# Fitting a nanobody to a phage head-tail connector protein

The target is a phage gp6-like head-tail connector protein, from a family that helps join a phage's head to its tail. The site combines a helical face, where acidic and hydrophobic side chains mix, with the target's extended N-terminal segment.

Target sequence: MYITLCEAKKHLLIDYSFNQDDEYILALIDVAEDAVAINLNVQLASITVGGELPPAVKAAILLLVGNLYANREPVAYTSVNKVPYTFDYLISLYKNYK

Starting nanobody (VHH) sequence: QVQLVESGGGLVQPGGSLRLSCAASGFDFRYHSMNWVRQPPGKGLEWVSGIRAISGEKTYADSVEGRFTIIRDNDKKMVYLQMTSLKTEDTAVYYCARYFNYRTREPLDHEGQGTQVTVSS

Structure prediction before any mutation:
Amino acid sequence: MYITLCEAKKHLLIDYSFNQDDEYILALIDVAEDAVAINLNVQLASITVGGELPPAVKAAILLLVGNLYANREPVAYTSVNKVPYTFDYLISLYKNYK
Amino acid sequence: QVQLVESGGGLVQPGGSLRLSCAASGFDFRYHSMNWVRQPPGKGLEWVSGIRAISGEKTYADSVEGRFTIIRDNDKKMVYLQMTSLKTEDTAVYYCARYFNYRTREPLDHEGQGTQVTVSS
Repeated sequence: MYITLCEAKKHLLIDYSFNQDDEYILALIDVAEDAVAINLNVQLASITVGGELPPAVKAAILLLVGNLYANREPVAYTSVNKVPYTFDYLISLYKNYK
Repeated sequence: QVQLVESGGGLVQPGGSLRLSCAASGFDFRYHSMNWVRQPPGKGLEWVSGIRAISGEKTYADSVEGRFTIIRDNDKKMVYLQMTSLKTEDTAVYYCARYFNYRTREPLDHEGQGTQVTVSS
């Protein structure tokens, strides 16, 4: 995975010392990265620059993690299909940028 | 409880082949990526290969690409590492893990005792 637990917890506004959801957040990152890759129809490894994902792609992953976490959605592919309009917008920015 | 049990290690000659197995339980295997990491003698853990749960995307470290193949079987809750053209540098304890971060280059969990692979000329 490319998103760190630290980055996700910062995005979720979770104190670093609160670790009760760490395994759940890791599972959400994993699913969110795969869902974004599927929506872009690419391998994430193929779009990195200097080992980093493009900013729009990172934002899309973190937005999806935030949405799934706020709703306590189960870690499943069907949960990622209920994403907000903001997710689709971020994906479209990346596609237009390249 | 999450359990990951590695097996299939052994002693092989350079150029040989081996298949590692990882039996998973205690989580919904279908929705988690799986990774192989290894610990060479006197060194830290290094990532070997990963497979995504939904897309099925397979990734490999440069040192093993073209020689190793990762396989998952969701029905059996198994992940395998098919190793061919083994080198002495492949000598390590091999672990399976659900999480590996490419930026920090560290696994976030590995729960098994691992399986020893020894490649000896």

Residues are numbered sequentially along each chain, without an antibody scheme, and belong to the binder unless assigned to the target. All structures and mutation effects here are computed predictions, not measurements.

Initially, the nanobody's second binding loop (CDR2) lies against the helix around target Asp34, while its third (CDR3) runs along the N-terminal segment. Each candidate is compared with the parent sequence, meaning the best design so far.

## CDR2 and the acidic helix

The first candidate is Tyr31→Leu/Arg52→Glu/Ser55→Thr. Tyr31 grazes target Asp30 and Val31, Arg52 forms salt bridges with target Asp30 and Glu33, and Ser55 hydrogen-bonds to target Asp34 while resting on target Ile38. The candidate ranks far lower and yields no reliable binding pose. Placing glutamate among target carboxylates probably turns attraction into repulsion, although the other mutations may contribute.

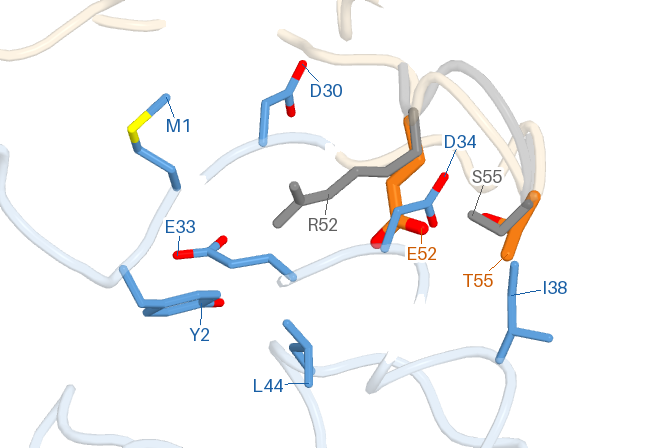
Arg52→Glu/Ser55→Thr overlaid on the parent pose near target Asp30, Glu33, Asp34 and Ile38, with old side chains gray, new ones orange and target residues blue. Each close-up shows one of several predicted models, with close polar atoms joined by dashes; the text goes by what most predictions agree on, which may be fewer bonds.

Ile54→Phe/Tyr102→Pro alters both CDR2 and CDR3. Ile54 touches target Ile38 and hydrogen-bonds through its backbone to target Asp34, while Tyr102 pairs backbone to backbone with target Met1 and lies against target Tyr2. Binding is predicted to be weaker. Phe54 reaches target Tyr77, but Pro102 loses the pairing, and neighboring Asn101 and Arg103 also lose hydrogen bonds. Proline, which is rigid and has no amide hydrogen, probably disrupts this strand-like arrangement.

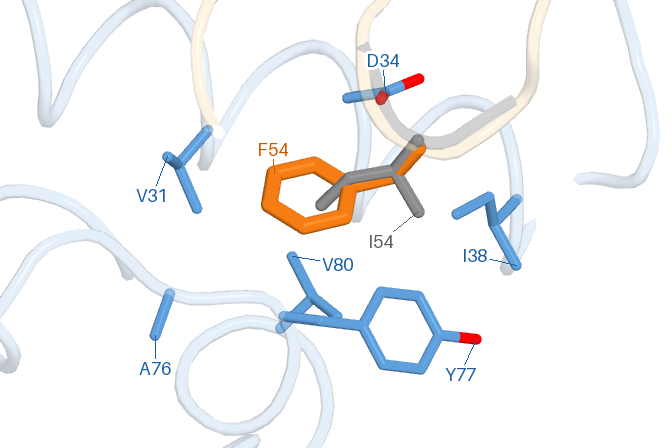
Ile54→Phe among target Val31, Asp34, Ile38 and Tyr77.

Ile54→Phe/Leu108→Tyr combines the same change beside target Ile38 with replacement of a leucine that rests on target Leu26. This candidate is predicted to bind more tightly and becomes the parent sequence. Phe54 keeps its backbone hydrogen bond and spreads over target Val31, Asp34 and Tyr77. Tyr108 stays on target Leu26, and Asn101 now touches target Thr4. The rings plausibly bury more surface, though neither is tested alone.

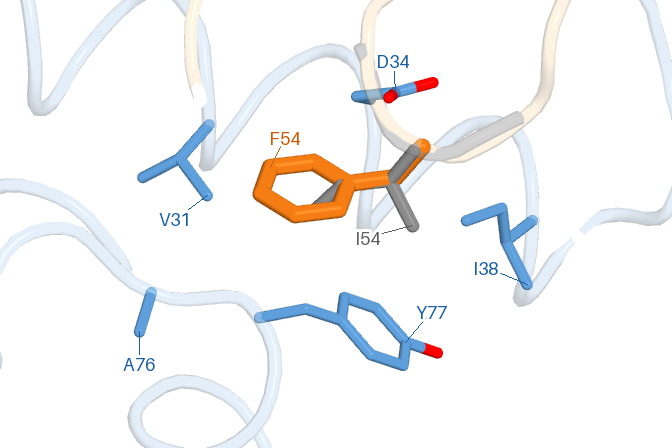
Ile54→Phe with target Val31, Asp34, Ile38, Ala76 and Tyr77.

In Ser55→Thr/Pro107→Gly/Tyr108→Leu, the outgoing serine bonds to target Asp34 through both backbone and side chain, the proline has no stable contact, and the tyrosine covers target Leu26. The result ranks lower. Thr55 loses the backbone bond and Leu108 has no lasting contact. Either loss could matter, as could glycine's flexibility.

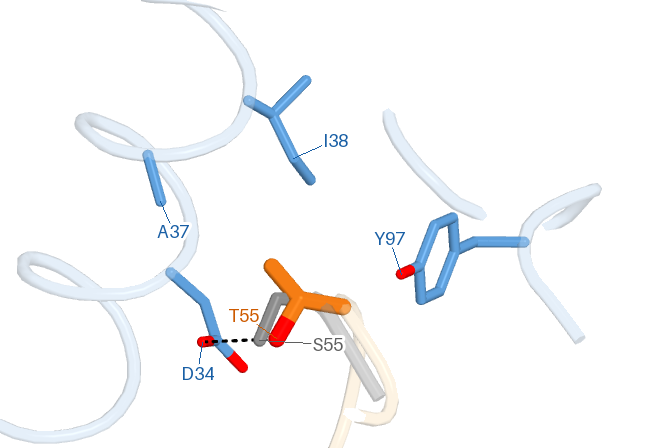
Ser55→Thr near target Asp34, Ala37 and Ile38, with the parent overlaid on the new pose.

Ser33 hydrogen-bonds to target Asp30, and Glu57 leans on target Gln43. Changing them with Ser33→Arg/Glu57→His is predicted to be severely damaging. Arg33 forms a salt bridge with target Asp30, but the serine's hydrogen bonds disappear, Ser55 loses its backbone bond, and His57 only brushes the surface. A complementary charge may be of little use where a long side chain disturbs a close fit.

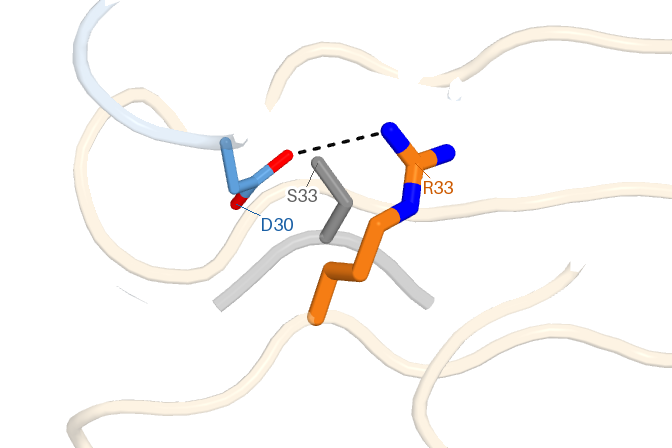
Ser33→Arg beside target Asp30.

Ser33→Gly/Phe54→His/Tyr108→Ala replaces the hydroxyl at target Asp30, the ring on target Val31 and Tyr77, and the ring on target Leu26. The candidate is predicted to bind more weakly. Gly33 and Ala108 make little or no contact, while His54 trades the bond to target Asp34 for one to the backbone of target Val75. The new contacts apparently do not make up for those lost.

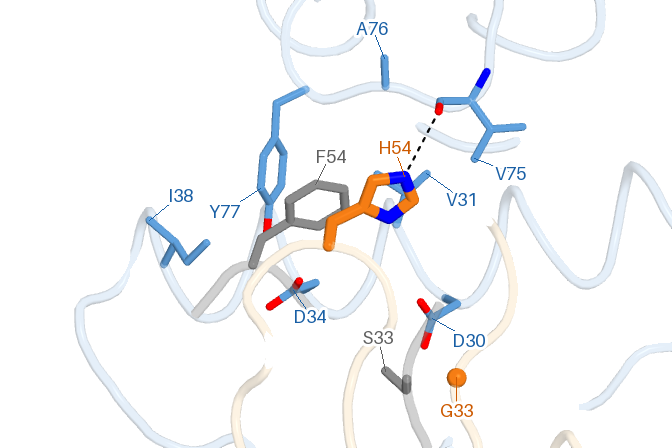
Phe54→His and Ser33→Gly with target Asp30, Val31, Asp34, Val75 and Tyr77.

## CDR3 and the target's N-terminal segment

Next comes Arg98→His/Asn101→Val/Tyr108→Ile. Arg98 forms a salt bridge with target Glu23, Asn101 hydrogen-bonds to the backbone of target Met1 and Ile3, and Tyr108 contacts target Leu26. The ranking falls steeply, and no dependable pose emerges. Lost polar anchoring is a likely cause, since histidine is short and mostly neutral, and valine's side chain cannot hydrogen-bond.

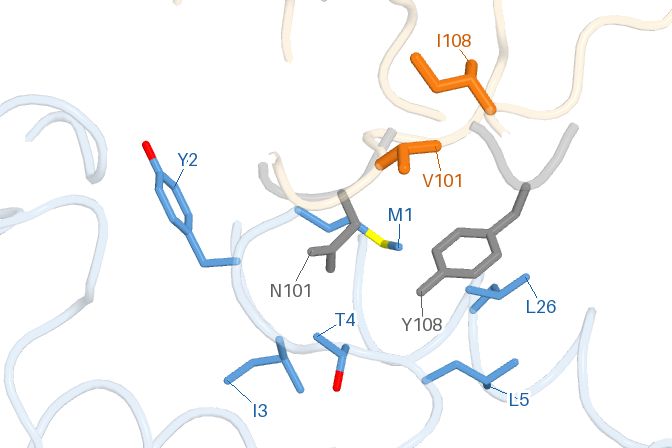
Asn101→Val/Tyr108→Ile overlaid on the parent pose near target Met1, Ile3, Thr4 and Leu26.

Tyr99→Phe/Tyr102→Met changes one tyrosine lying on target Met1, Leu26 and Asp30, and another on target Met1 and Tyr2. The pair is predicted to be advantageous and is carried forward. Phe99 sits against target Met1, Leu26 and Ala27, while Met102 preserves the backbone pairing and the contact with target Tyr2. A ring without a hydroxyl may better suit the nonpolar patch, but the gain could also come from methionine.

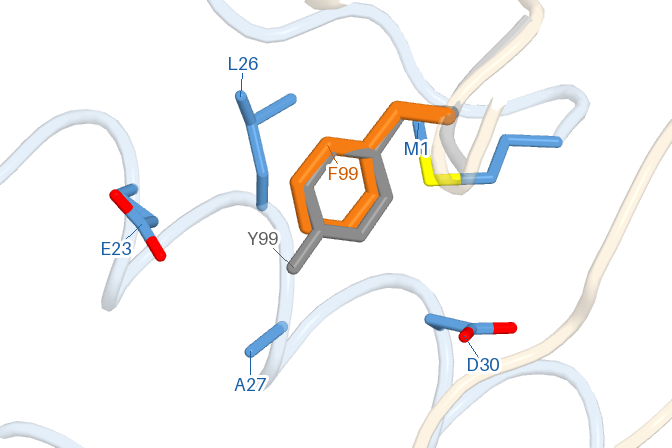
Tyr99→Phe among target Met1, Leu26, Ala27 and Asp30.

Between these positions, Phe100 pairs its backbone with target Met1, and Asn101 bonds to the backbone of target Ile3. Phe100→Tyr/Asn101→Leu ranks below the parent sequence. Tyr100 keeps the pairing, but Leu101 merely rests on target Met1, and Arg103 loses its hold on target Tyr2. This suggests that asparagine's amide helps align the loop in a way a hydrocarbon cannot.

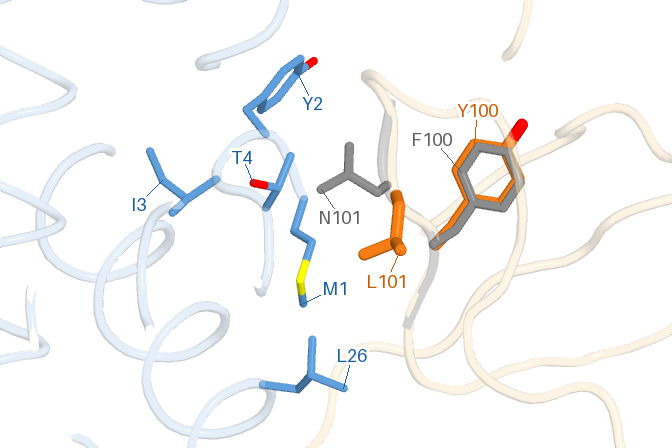
Phe100→Tyr/Asn101→Leu along target Met1, Tyr2, Ile3 and Thr4.

Phe99→Leu/Phe100→Trp removes the ring on target Met1, Leu26 and Ala27 and enlarges the residue paired with target Met1. Predicted binding is much weaker. Trp100 retains the backbone bond, whereas Leu99 reaches only target Leu26. Poorer coverage of the patch is a plausible cause, although tryptophan's bulk may also cost something.

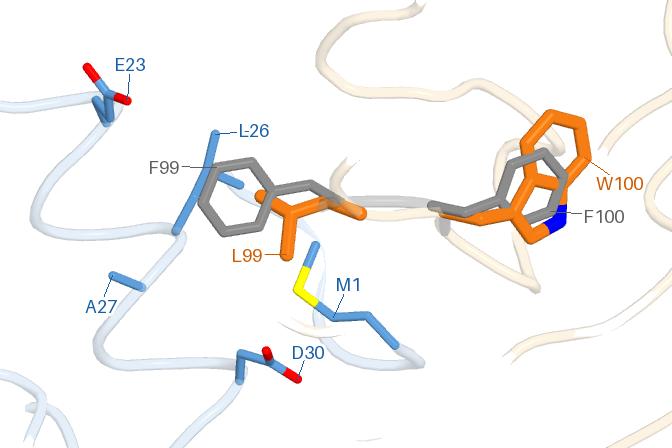
Phe99→Leu/Phe100→Trp near target Met1, Leu26 and Ala27.

Phe99→Tyr/Met102→Tyr/Tyr108→Leu restores three starting residues. In the parent sequence, Phe99 covers the patch around target Leu26, Met102 touches target Tyr2, and Tyr108 contacts target Met1, Leu5 and Leu26, also bonding to the backbone of target Leu5. The reversion ranks lower. Both restored tyrosines keep the existing contacts, but Leu108 touches only target Leu26, hinting that tyrosine's longer reach is useful at position 108.

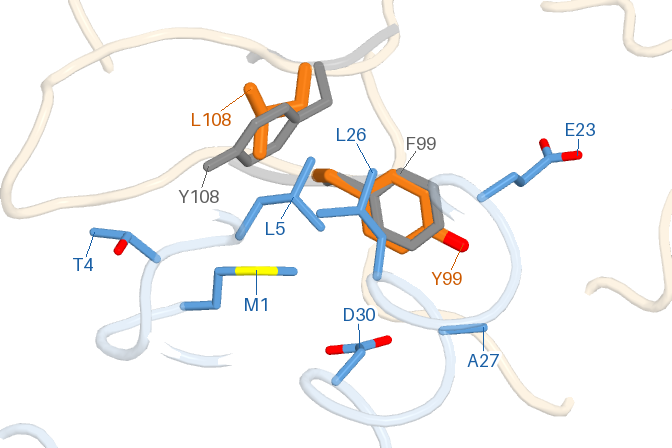
Phe99→Tyr and Tyr108→Leu with target Met1, Leu5, Leu26 and Ala27.

## The interface rim and the patch at target Leu26

Ala53→Pro/Pro107→Ala/Asp109→Gly involves peripheral residues: Ala53 skims target Asp34, and the others have no persistent contact. This candidate ranks higher and becomes the parent sequence. The mutated residues touch the target no more than before, but Glu57 gains a hydrogen bond to the backbone of target Ala45, and Thr104 meets target Thr4. Contacts at the mutated sites do not explain the gain. Altered loop shape or less negative charge near an acidic target might.

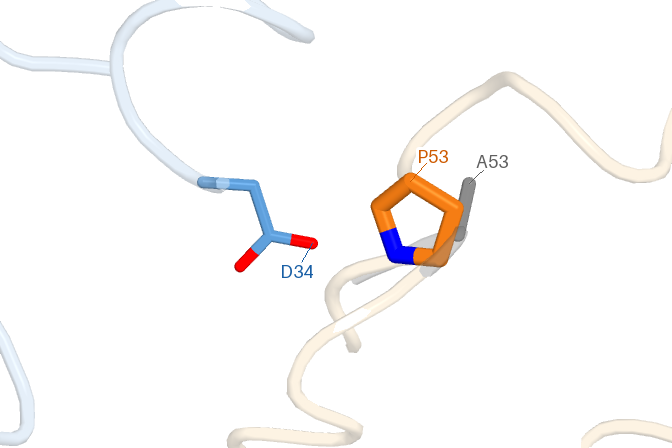
Ala53→Pro next to target Asp34.

With Phe99→Tyr/Met102→Pro/Tyr108→Phe, both rings on target Leu26 change, along with a residue whose backbone pairs with target Met1. The combination is predicted to be highly damaging, and its placement on the target is uncertain. Proline is the leading suspect, because it cannot donate a backbone hydrogen bond and the earlier Pro102 candidate also loses the pairing.

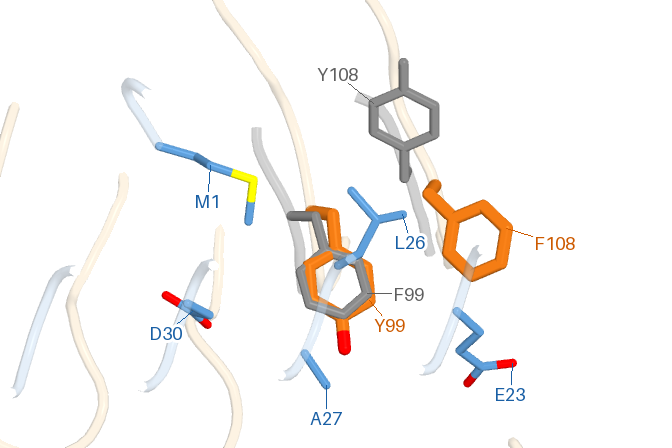
Phe99→Tyr and Tyr108→Phe near target Met1, Leu26 and Ala27.

## Along the helix, from target Leu26 to Ile38

Ser55→Tyr/Phe99→Ile replaces the small residue bonded to target Asp34 and the ring on target Leu26 and Ala27. It ranks far below the parent sequence. Tyr55 keeps the backbone bond and touches target Ala35 and Ile38, but loses the side-chain bond. Ile99 contacts target Met1 and Leu26 but not Ala27. Tyrosine's hydroxyl probably sits too far out to stand in for serine's, and isoleucine may cover the patch less well than a flat ring.

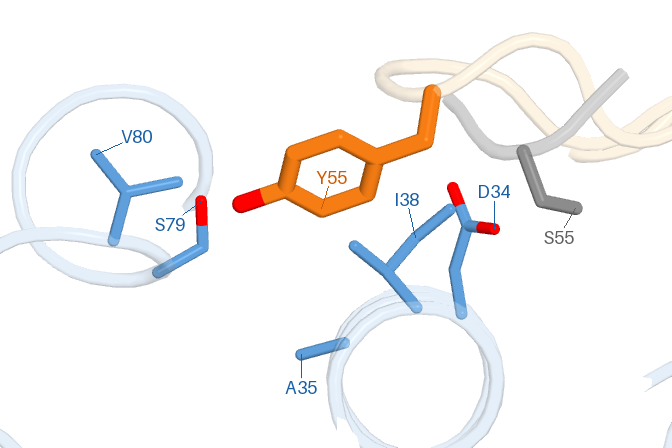
Ser55→Tyr against target Asp34, Ala35 and Ile38.

Ser55→Phe/Phe100→Tyr removes the hydroxyl that meets target Asp34 and adds one to the residue paired with target Met1. The candidate is predicted to bind far more weakly. Tyr100 again holds its pairing, but Phe55 keeps only the contact with target Ile38, and Phe54 also loses its bond to target Asp34. Bulk at position 55 seems to unseat CDR2.

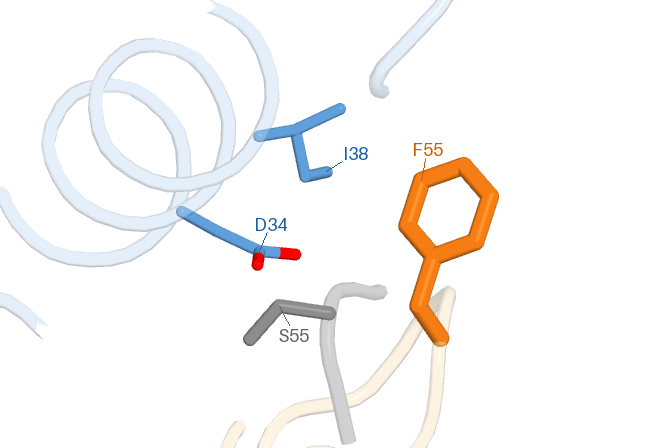
Ser55→Phe beside target Asp34 and Ile38.

Phe99→Asn/Tyr108→Ser puts small polar residues in place of the rings on target Leu26. A large drop in ranking follows. Asn99 hydrogen-bonds to target Asp30 but leaves target Leu26 and Ala27, and Arg52 loses its salt bridge to that aspartate. Ser108 still touches target Leu26. The new hydrogen bond probably cannot repay the lost hydrophobic burial and salt bridge.

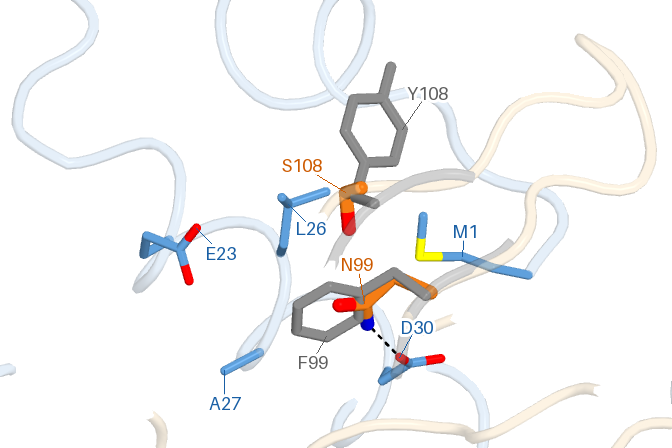
Phe99→Asn/Tyr108→Ser with target Met1, Leu26, Ala27 and Asp30.

Phe54→Lys/Ser55→Met changes the tip of CDR2, where both residues hydrogen-bond to target Asp34 and the ring contacts target Val31, Ile38 and Tyr77. Much weaker binding is predicted. Neither new residue keeps a stable contact, and Arg52 shifts a salt bridge from target Glu33 to target Asp34. Long, flexible side chains appear unable to reproduce the compact fit, even with lysine's positive charge.

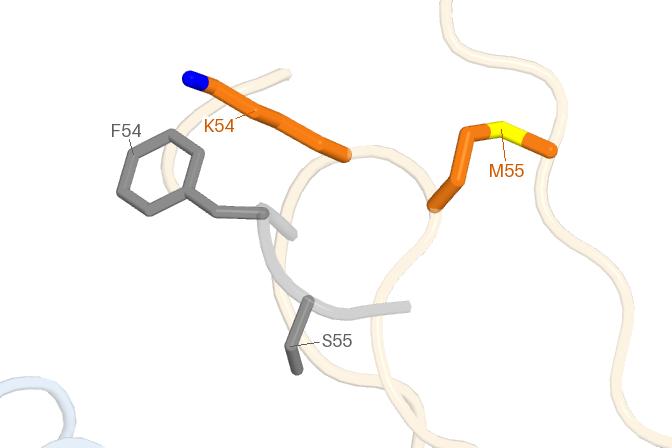
Phe54→Lys/Ser55→Met with the parent overlaid on the new pose and no target residue near enough to be drawn.

## What this surface asks of a binder

The best design carries Ala53→Pro/Ile54→Phe/Tyr99→Phe/Tyr102→Met/Pro107→Ala/Leu108→Tyr/Asp109→Gly. It ranks far above the starting nanobody, and its interface is confidently predicted.

Final sequence: QVQLVESGGGLVQPGGSLRLSCAASGFDFRYHSMNWVRQPPGKGLEWVSGIRPFSGEKTYADSVEGRFTIIRDNDKKMVYLQMTSLKTEDTAVYYCARFFNMRTREAYGHEGQGTQVTVSS

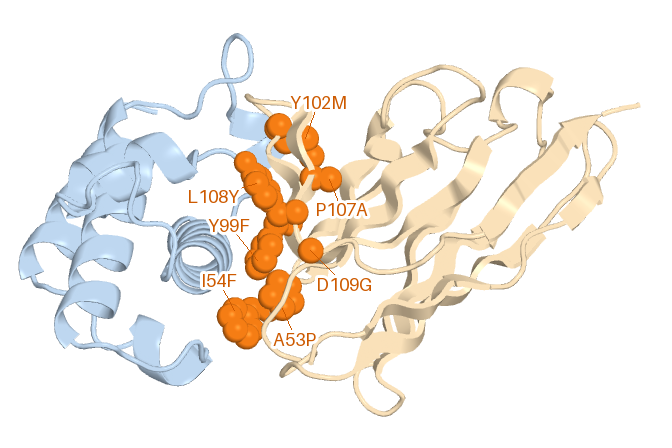
The final complex, with the target pale blue, the binder pale orange and side chains that differ from the start as orange spheres.

Along the acidic helix, the predictions favor arginines at 52 and 98 for salt bridges to target Asp30, Glu33 and Glu23, and serines at 33 and 55 for close hydrogen bonds to target Asp30 and Asp34. On the nonpolar patches they favor aromatic rings: Phe54 against target Val31, Ile38 and Tyr77, with Phe99 and Tyr108 around target Leu26.

At the target's N-terminus, the favored CDR3 pairs its backbone with target Met1 through positions 100 and 102. Asn101 bonds to the backbone of target Ile3, and Arg103 reaches target Glu7 and Glu52. At the rim, Pro53, Ala107 and Gly109 are favored as a group.

Because every candidate combines mutations, rules for single positions remain inferences. With that limit, the predictions argue against negative charge at 52, bulky residues at 33 or 55, nonaromatic replacements at 99, hydrophobic side chains at 101, and proline at 102.